# Mutating an antibody against a Bacillus cytoplasmic protein

The starting design is an antibody Fv, a pair of heavy and light variable domains, that sits against helices and neighboring loops of a cytoplasmic protein from Bacillus. Every structure here is a computed model, and every binding outcome is a prediction drawn from those models.

Target: MNLVNFEVLKNYESPSVYFCEHTMKHSCLIAIPSWNWSFLIDYTIDFKDEKPMLMKALEKYVSYDLVENVADAFYDYVFSKFN

Starting design: VH: QVQLVQSGAEVKKPGASVKVSCKASGYTFTDYIIHWVRQAPGQGLEWMGWILLLYGRANYAQKVQGRVTMTADTSTSTAYMDLRSLRSDDTAVYYCARLKDEEGEHVWGQGTTVTVSS VL: DIVMTQTPLSLSVTPGQPASISCKSSQSLLNYKGISVLYWYLQKPGQPPQLLIYEASNRASGVPDRFSGSGSGTDFTLKISRVEAEDVGIYYCMQKRPYSVTFGQGTKVEIK

Predicted starting complex, target first:
């Protein structure tokens, strides 16, 4: 389980973001305990289908104009090890 | 030494399909994404998508979505790009690449020329 | 998609003189680490692209120190301090996100 602080969230009190890889389930859990929020990234789902779901899950916590940037930052982290 | 070796040139008619291969060596094939990039004659580079075999996952550029399938064979460490319903503007050199950021380890295949003409 | 705009599109340089190429992105290229995911390539005639600069400012292995990259976020520059005959070709900037990769239009560098 990896703890990450994201620059894109600095104006939202820089919450701790936890990433837990579940390799055997082809997934990665994203958790933000201070928001009582989590989202399960499923590596088998196409970006065009999953990203809207992640953005929808985030929209209550960050401004509309930053939701996509936050989602992109989470994907940047999750996929960095393959690139 | 990391190496990507591609299949030979292809000449096709409009409406046909082409399948380009990219054989990888010198690293653990399933650990990294293979990108596919093409370049029409006298034109710039255009990204087509990538394949990551570990999760059976491909990701395609919108311009070629629906016409392209990227696959891989782990037993031969070979990635494939299959482009269907070929048009004359698909004439290009097709490259595979492993674009690893750690220490700037970008490796490109030699390119495969695909010519689509009636 | 992130649009990458290079200027100039063509450059004719006297040997031994400096050259400078600009690349601008339509969106910030800073990733979660604050690193700009911006790359510079040289494509010599008949060859695949070869990496010069990764992550905006790091020279790739074997690249001469006359090549340097600078910039962050949206505005980036490649400089060649002294152009040599072997530097002729087309230079591309590239951005790389997990689901999207885009290239600039290319800058053709020639010796005059």
């Amino acid at each position: 389980m990896n703890l990450v602080n994201f620059e894109v969230l600095k104006n939202y009190e820089s919450p701790s973001v936890y990433f837990c890889e579940h390799t055997m389930k082809h997934s990665c859990l994203i958790a933000i305990p201070s928001w009582n929020w989590s989202f399960l990234i499923d590596y088998t789902i196409d970006f065009k289908d999953e990203k809207p779901m992640l953005m929808k899950a985030l929209e209550k916590y960050v401004s509309y104009d930053l939701v996509e940037n936050v989602a992109d930052a989470f994907y940047d982290y999750v996929f960095s090890k393959f690139n | 030494q990391v190496q990507l070796v591609q299949s030979g040139a292809e000449v096709k008619k409009p409406g046909a399909s082409v399948k380009v291969s990219c054989k990888a060596s010198g690293y653990t094939f399933t650990d990294y994404i293979i990108h596919w990039v093409r370049q029409a004659p006298g034109q710039g580079l255009e990204w087509m998508g990538w394949i990551l075999l570990l999760y059976g996952r491909a990701n395609y550029a919108q311009k070629v979505q629906g016409r392209v399938t990227m696959t891989a064979d782990t037993s031969t460490s070979t990635a494939y790009m299959d482009l269907r319903s070929l048009r004359s503007d698909d004439t290009a050199v097709y490259y595979c690449a492993r674009l690893k950021d750690e220490e700037g380890e970008h490796v490109w295949g030699q390119g495969t020329t695909v010519t689509v003409s009636s | 998609d992130i649009v990458m705009t290079q200027t100039p599109l063509s450059l004719s340089v006297t040997p031994g003189q400096p050259a400078s190429i600009s690349c601008k992105s339509s969106q910030s290229l800073l990733n979660y680490k604050g690193i700009s995911v911006l790359y510079w390539y040289l494509q010599k005639p008949g060859q695949p692209p070869q990496l010069l600069i990764y992550e905006a400012s790091n020279r790739a292995s074997g690249v001469p120190d006359r090549f340097s990259g600078s910039g962050s976020g949206t505005d980036f520059t490649l400089k060649i301090s002294r152009v040599e005959a072997e530097d002729v070709g087309i230079y591309y900037c590239m951005q790389k996100r997990p689901y999207s990769v885009t290239f600039g239009q290319g800058t053709k560098v020639e010796i005059k």

Residues are numbered sequentially along each chain. The heavy chain's first and third binding loops, CDR-H1 and CDR-H3, meet the target's tail at F82 and N83, while CDR-H2 lies along target Y43 to F47. The light chain covers the target helix around D72 and D76. Each mutant is built on and compared with the incumbent, the best design so far.

## Light Y32I

Light Y32 rests against target F6, D76 and Y77. With isoleucine there, predicted affinity is lower. The new side chain reaches target V4 and F6 but leaves D76 and Y77, and heavy-chain hydrogen bonds to target N83 disappear. The tyrosine may help seat the whole antibody.

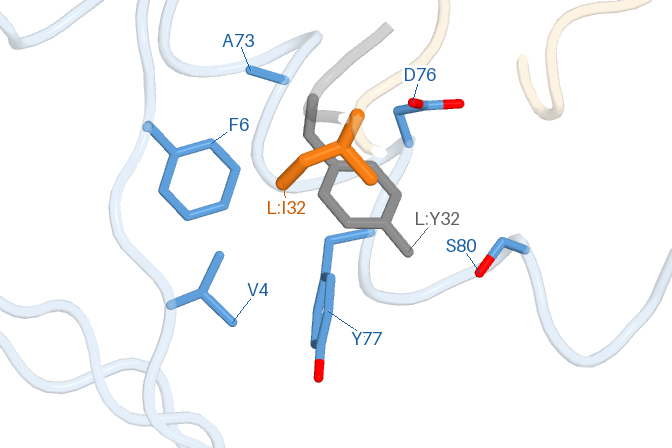
Light Y32I near target F6, D76 and Y77, with the old side chain gray, the new one orange and target residues blue. Here and below, any dashes link polar atoms that lie close in one sampled model; the description keeps to bonds found in a majority of the models.

## Heavy D31Y and Y55W

Heavy D31 grazes target K81 and F82, and heavy Y55 leans on target H26 and Y43. Enlarging both lowers predicted affinity. Both new rings touch target F82, and the tryptophan also reaches Y43, V78 and F79, but heavy N59 loses target F47. Extra contact need not mean a better fit.

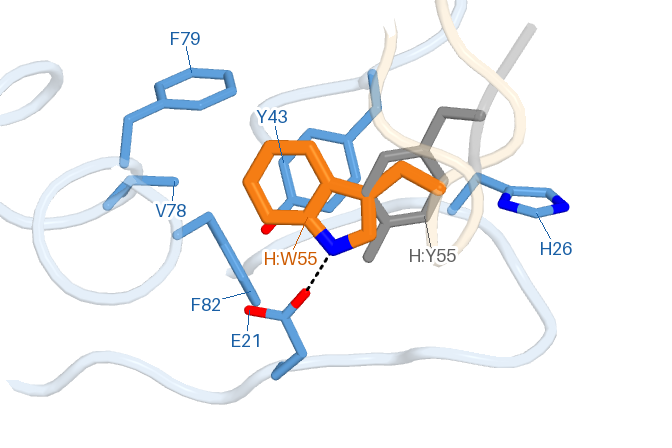
Heavy Y55W beside target H26, Y43, F79 and F82.

## Light Y32L

Leucine now replaces the tyrosine that spans target F6, D76 and Y77. Predicted affinity drops. Leucine keeps F6 and Y77 but misses D76, and the heavy chain again loses hydrogen bonds to target N83. Both aliphatic replacements suggest that this site prefers tyrosine's long, polar-tipped ring.

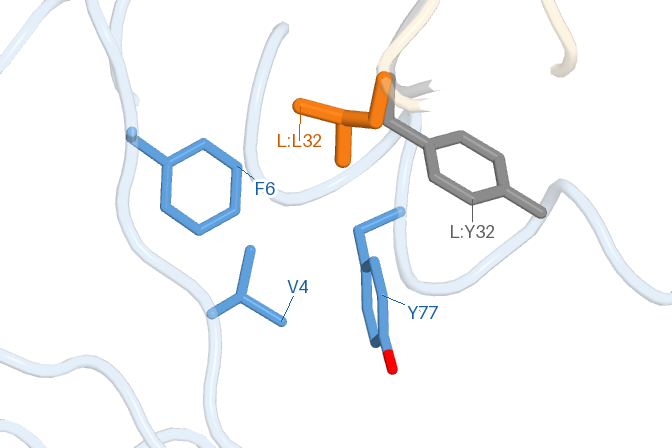
Light Y32L near target V4, F6 and Y77, with the old binder laid onto the new pose.

## Heavy L99E and light Y99W

Heavy L99 brushes target N83, while light Y99 touches target F47 and Y75 and hydrogen-bonds to D72. The mutant has lower predicted affinity. Tryptophan keeps those neighbors without the hydrogen bond. Glutamate moves against N83, which loses its bonds to heavy H35 and D101. Either change could be responsible.

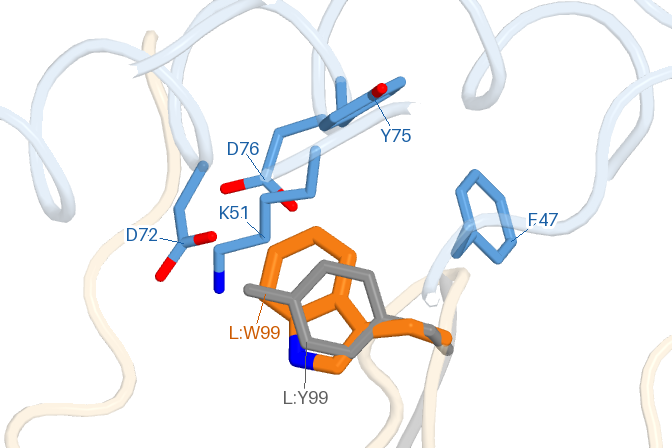
Light Y99W among target F47, D72 and Y75.

## Heavy Y32W and Y55G

Heavy Y32 contacts target F82, and heavy Y55 contacts target H26 and Y43. With tryptophan at the first and glycine at the second, predicted affinity is higher, and this mutant becomes the incumbent.

The tryptophan covers target F82 and N83. Glycine makes little contact, but heavy L54 now meets target H26 and heavy L52 meets target F79. Removing a ring may let CDR-H2 settle, though neither mutation is tested alone.

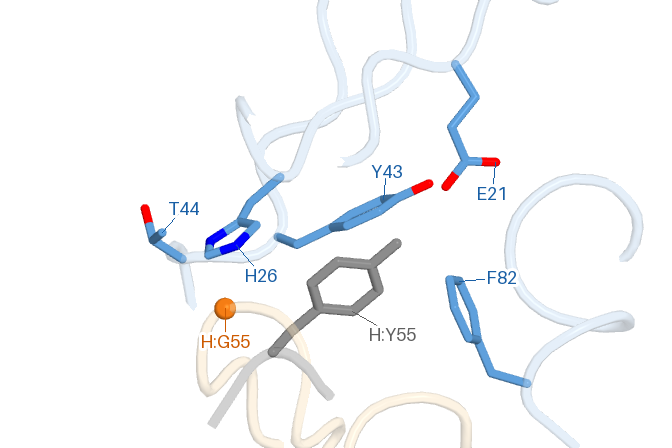
Heavy Y55G beside target H26, Y43 and T44.

## Heavy H35E and light Y99H

Heavy H35 hydrogen-bonds to target N83, and light Y99 lies against target F47 and D72. Replacing both lowers predicted affinity. The new histidine bonds to target D76 but gives up F47, while the glutamate hardly reaches N83 and heavy D101 loses its backbone bond there. A looser hold on the tail is one plausible cost.

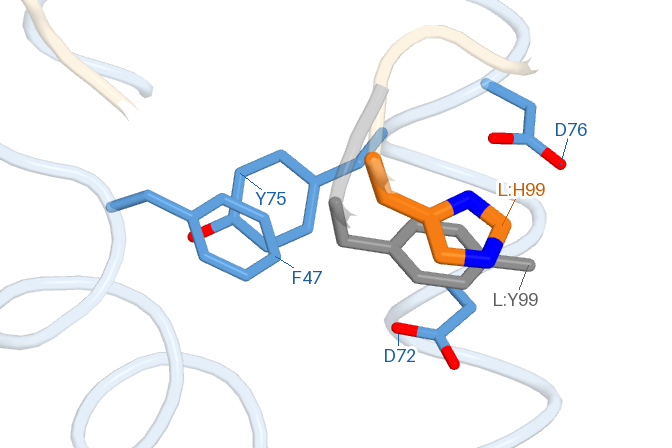
Light Y99H near target F47, D72 and D76.

## Heavy G56V and L99Y

Heavy G56 only skims target Y43 and D46, as heavy L99 does target N83. Predicted affinity is far lower with valine and tyrosine in their places. Neither gains firm contact, and heavy L52 and L54 lose target Y43 and H26, respectively. Valine may distort a turn that needs glycine's flexibility, though the tyrosine could also be at fault.

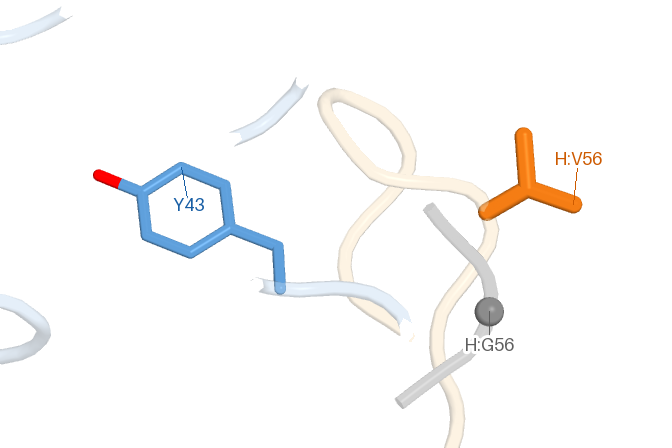
Heavy G56V next to target Y43.

## Heavy L52M and light K96N

Heavy L52 nestles among target Y43, F79 and F82, and light K96 hydrogen-bonds to target N83. This pair of mutations brings predicted affinity down. Methionine trades F79 for F47 and asparagine keeps the N83 bond, but heavy R57 loses bonds to the backbone of target D42 and Y43. That disturbance may outweigh the new contacts.

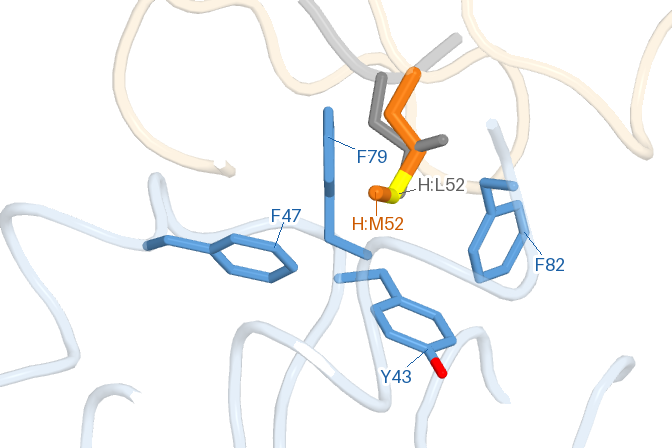
Heavy L52M among target Y43, F47, F79 and F82.

## Light P98G and Y99R

In CDR-L3, light P98 sits on target D76 and F79, and light Y99 on target F47 and D72. The mutant's predicted affinity is far lower. It cannot be placed reliably on the target, so its contacts are unknown. Exchanging rigid proline for flexible glycine may unsettle the loop.

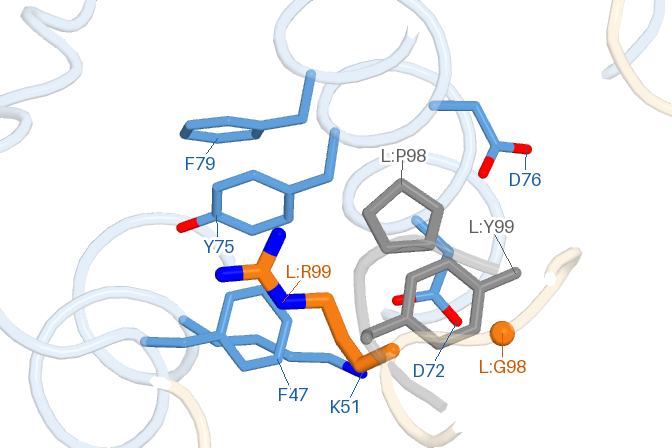
Light P98G and Y99R laid onto the earlier design's pose, near target F47, D72, D76 and F79.

## Heavy I33Y and G55Q

Heavy I33 touches target F82 and N83 and shares a backbone hydrogen bond with F82, while heavy G55 scarcely meets the target. Enlarging both sends predicted affinity far lower. Tyrosine adds a bond to the backbone of target F79 and glutamine reaches target Y43, yet heavy L52 loses both residues and heavy L54 loses target H26. The added bulk probably displaces useful neighbors.

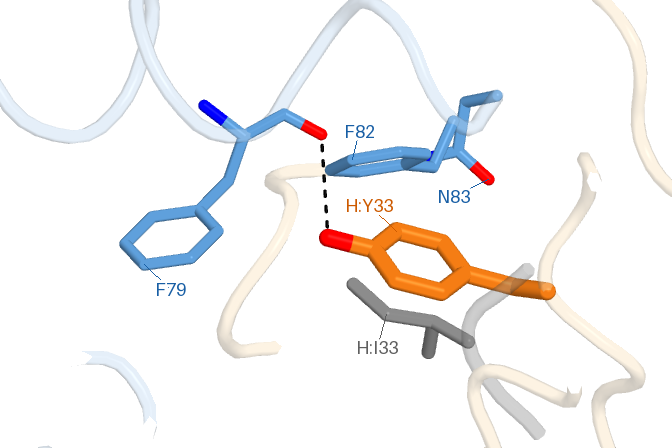
Heavy I33Y beside target F79, F82 and N83.

## Light K96Y and P98I

Light K96 bonds to target N83, and light P98 rests on target D76 and F79. Predicted affinity falls steeply when both are replaced. Tyrosine still bonds to N83, but isoleucine contacts target D72 instead, and heavy I33 and H35 lose their hydrogen bonds to the tail. Losing proline may shift how the whole antibody sits.

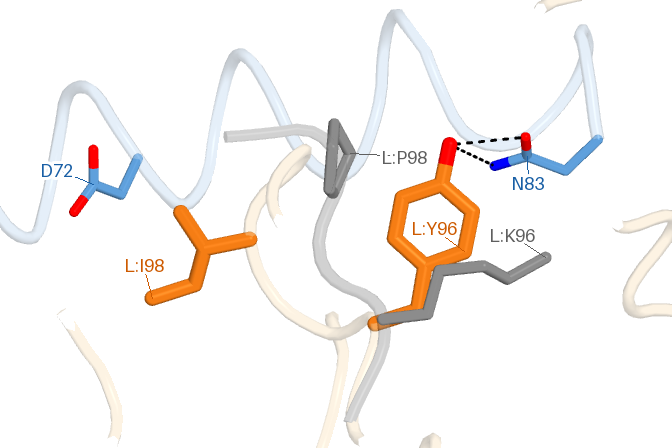
Light P98I and K96Y near target D72 and N83, with the old binder laid onto the new pose.

## Heavy R57M

Heavy R57 forms a salt bridge with target E50, bonds to the backbone of D42, Y43 and I45, and touches D46 and F79. Methionine gives higher predicted affinity and joins the incumbent.

The backbone-to-backbone bond with Y43 survives, the methionine adds target F47, and heavy W50 gains target F47 and F79. This aromatic patch apparently rewards a flexible nonpolar side chain more than arginine's polar bonds, which must compete with water.

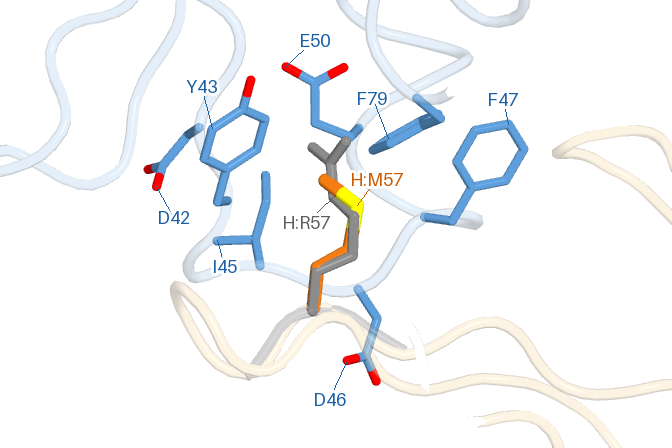
Heavy R57M among target Y43, F47, E50 and F79.

## Heavy L52G and L99V

Heavy L52 contacts target Y43, F79 and F82, whereas heavy L99 just brushes target N83. Shrinking both leaves predicted affinity far lower. No dependable pose emerges, but stripping the leucine from among those rings may leave a costly gap.

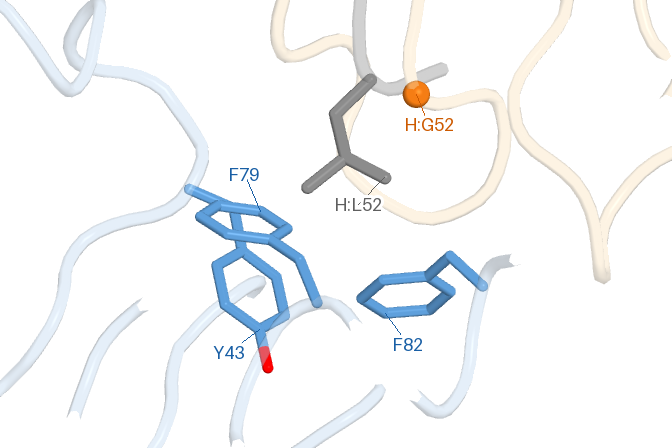
Heavy L52G with target Y43, F79 and F82.

## Heavy L54I and light Y99K

Heavy L54 touches target H26, Y43 and F82, and light Y99 touches target F47 and D72. Predicted affinity rises, so both mutations are carried forward.

Isoleucine retains H26 and F82. Lysine lies against F47 and forms a salt bridge with D72, a likely match for its hydrocarbon stem and charged tip. Neither mutation can take sole credit, and positive charge is no guarantee: arginine here fares poorly when paired with light P98G.

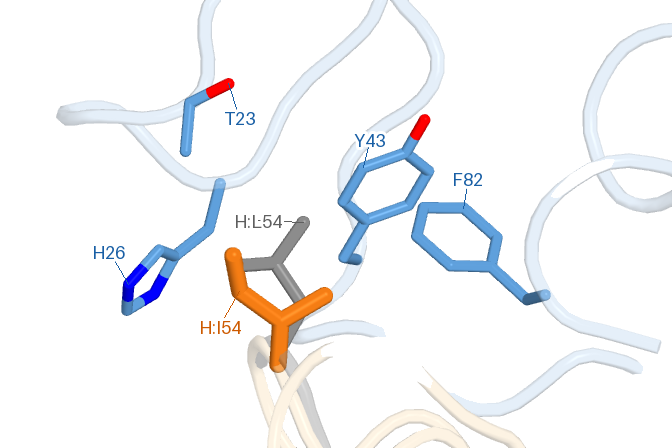
Heavy L54I near target H26, Y43 and F82.

## Heavy W50F and light P98Y

Heavy W50 presses against target F47 and F79, and light P98 against target Y75, D76 and F79. This mutant's predicted affinity is much lower. Phenylalanine makes no lasting contact, tyrosine meets target D72 and D76, and CDR-H1 rearranges on the tail. Lost packing against the target's rings is a likely cause.

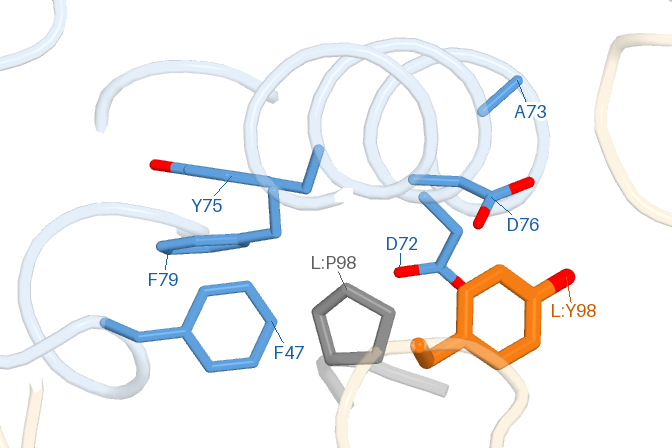
Light P98Y beside target D72, Y75, D76 and F79.

## Heavy L52F

In the incumbent, heavy L52 touches target Y43 and F82. Phenylalanine leaves predicted affinity about the same, so leucine stays. The ring adds target F79, but heavy I33 loses packing against F82 and heavy D101 its bond to target N83. The gains and losses may cancel.

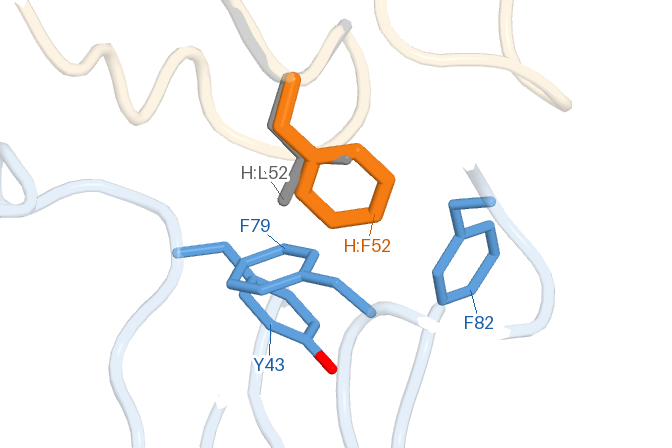
Heavy L52F among target Y43, F79 and F82.

## The resulting design

The best design carries heavy Y32W, L54I, Y55G and R57M with light Y99K. Its predicted affinity is far higher than the starting design's, and its interface is modeled with confidence.

Final design: VH: QVQLVQSGAEVKKPGASVKVSCKASGYTFTDWIIHWVRQAPGQGLEWMGWILLIGGMANYAQKVQGRVTMTADTSTSTAYMDLRSLRSDDTAVYYCARLKDEEGEHVWGQGTTVTVSS VL: DIVMTQTPLSLSVTPGQPASISCKSSQSLLNYKGISVLYWYLQKPGQPPQLLIYEASNRASGVPDRFSGSGSGTDFTLKISRVEAEDVGIYYCMQKRPKSVTFGQGTKVEIK

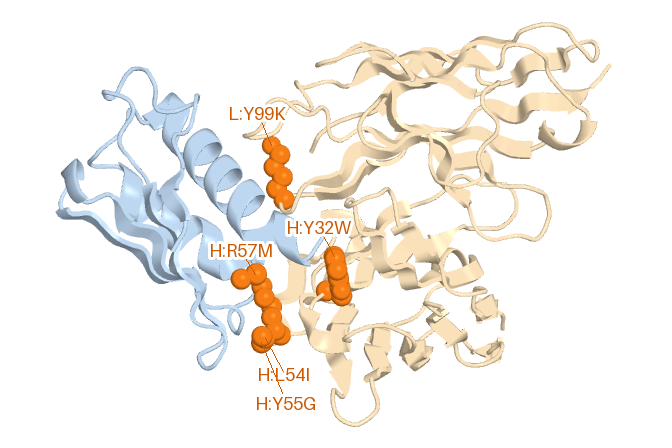
The final complex, with the target pale blue, the binder pale orange and the side chains that differ from the start as orange spheres.

## What this target wants

The predictions favor nonpolar side chains against target Y43, F47, F79 and F82: tryptophan at heavy 50, leucine or phenylalanine at 52, isoleucine at 54 and methionine at 57. Only the methionine's benefit is shown in isolation. Glycines at heavy 55 and 56 appear to let that loop lie close to the target.

At the tail, the favored design covers target F82 and N83 with heavy W32 and I33, and hydrogen-bonds to N83 through heavy H35, the heavy D101 backbone and light K96. Along the helix, it pairs light R97 and K99 with target D76 and D72, keeping tyrosine at light 32 and proline at light 98.

The predictions argue against isoleucine or leucine at light 32. Less directly, since these mutations come in pairs, they discourage replacing light P98 or heavy L99, shrinking heavy 50 or 52, and adding bulk at heavy 33, 55 or 56. Added contacts tend not to help when they cost the hydrogen bonds to the target's tail.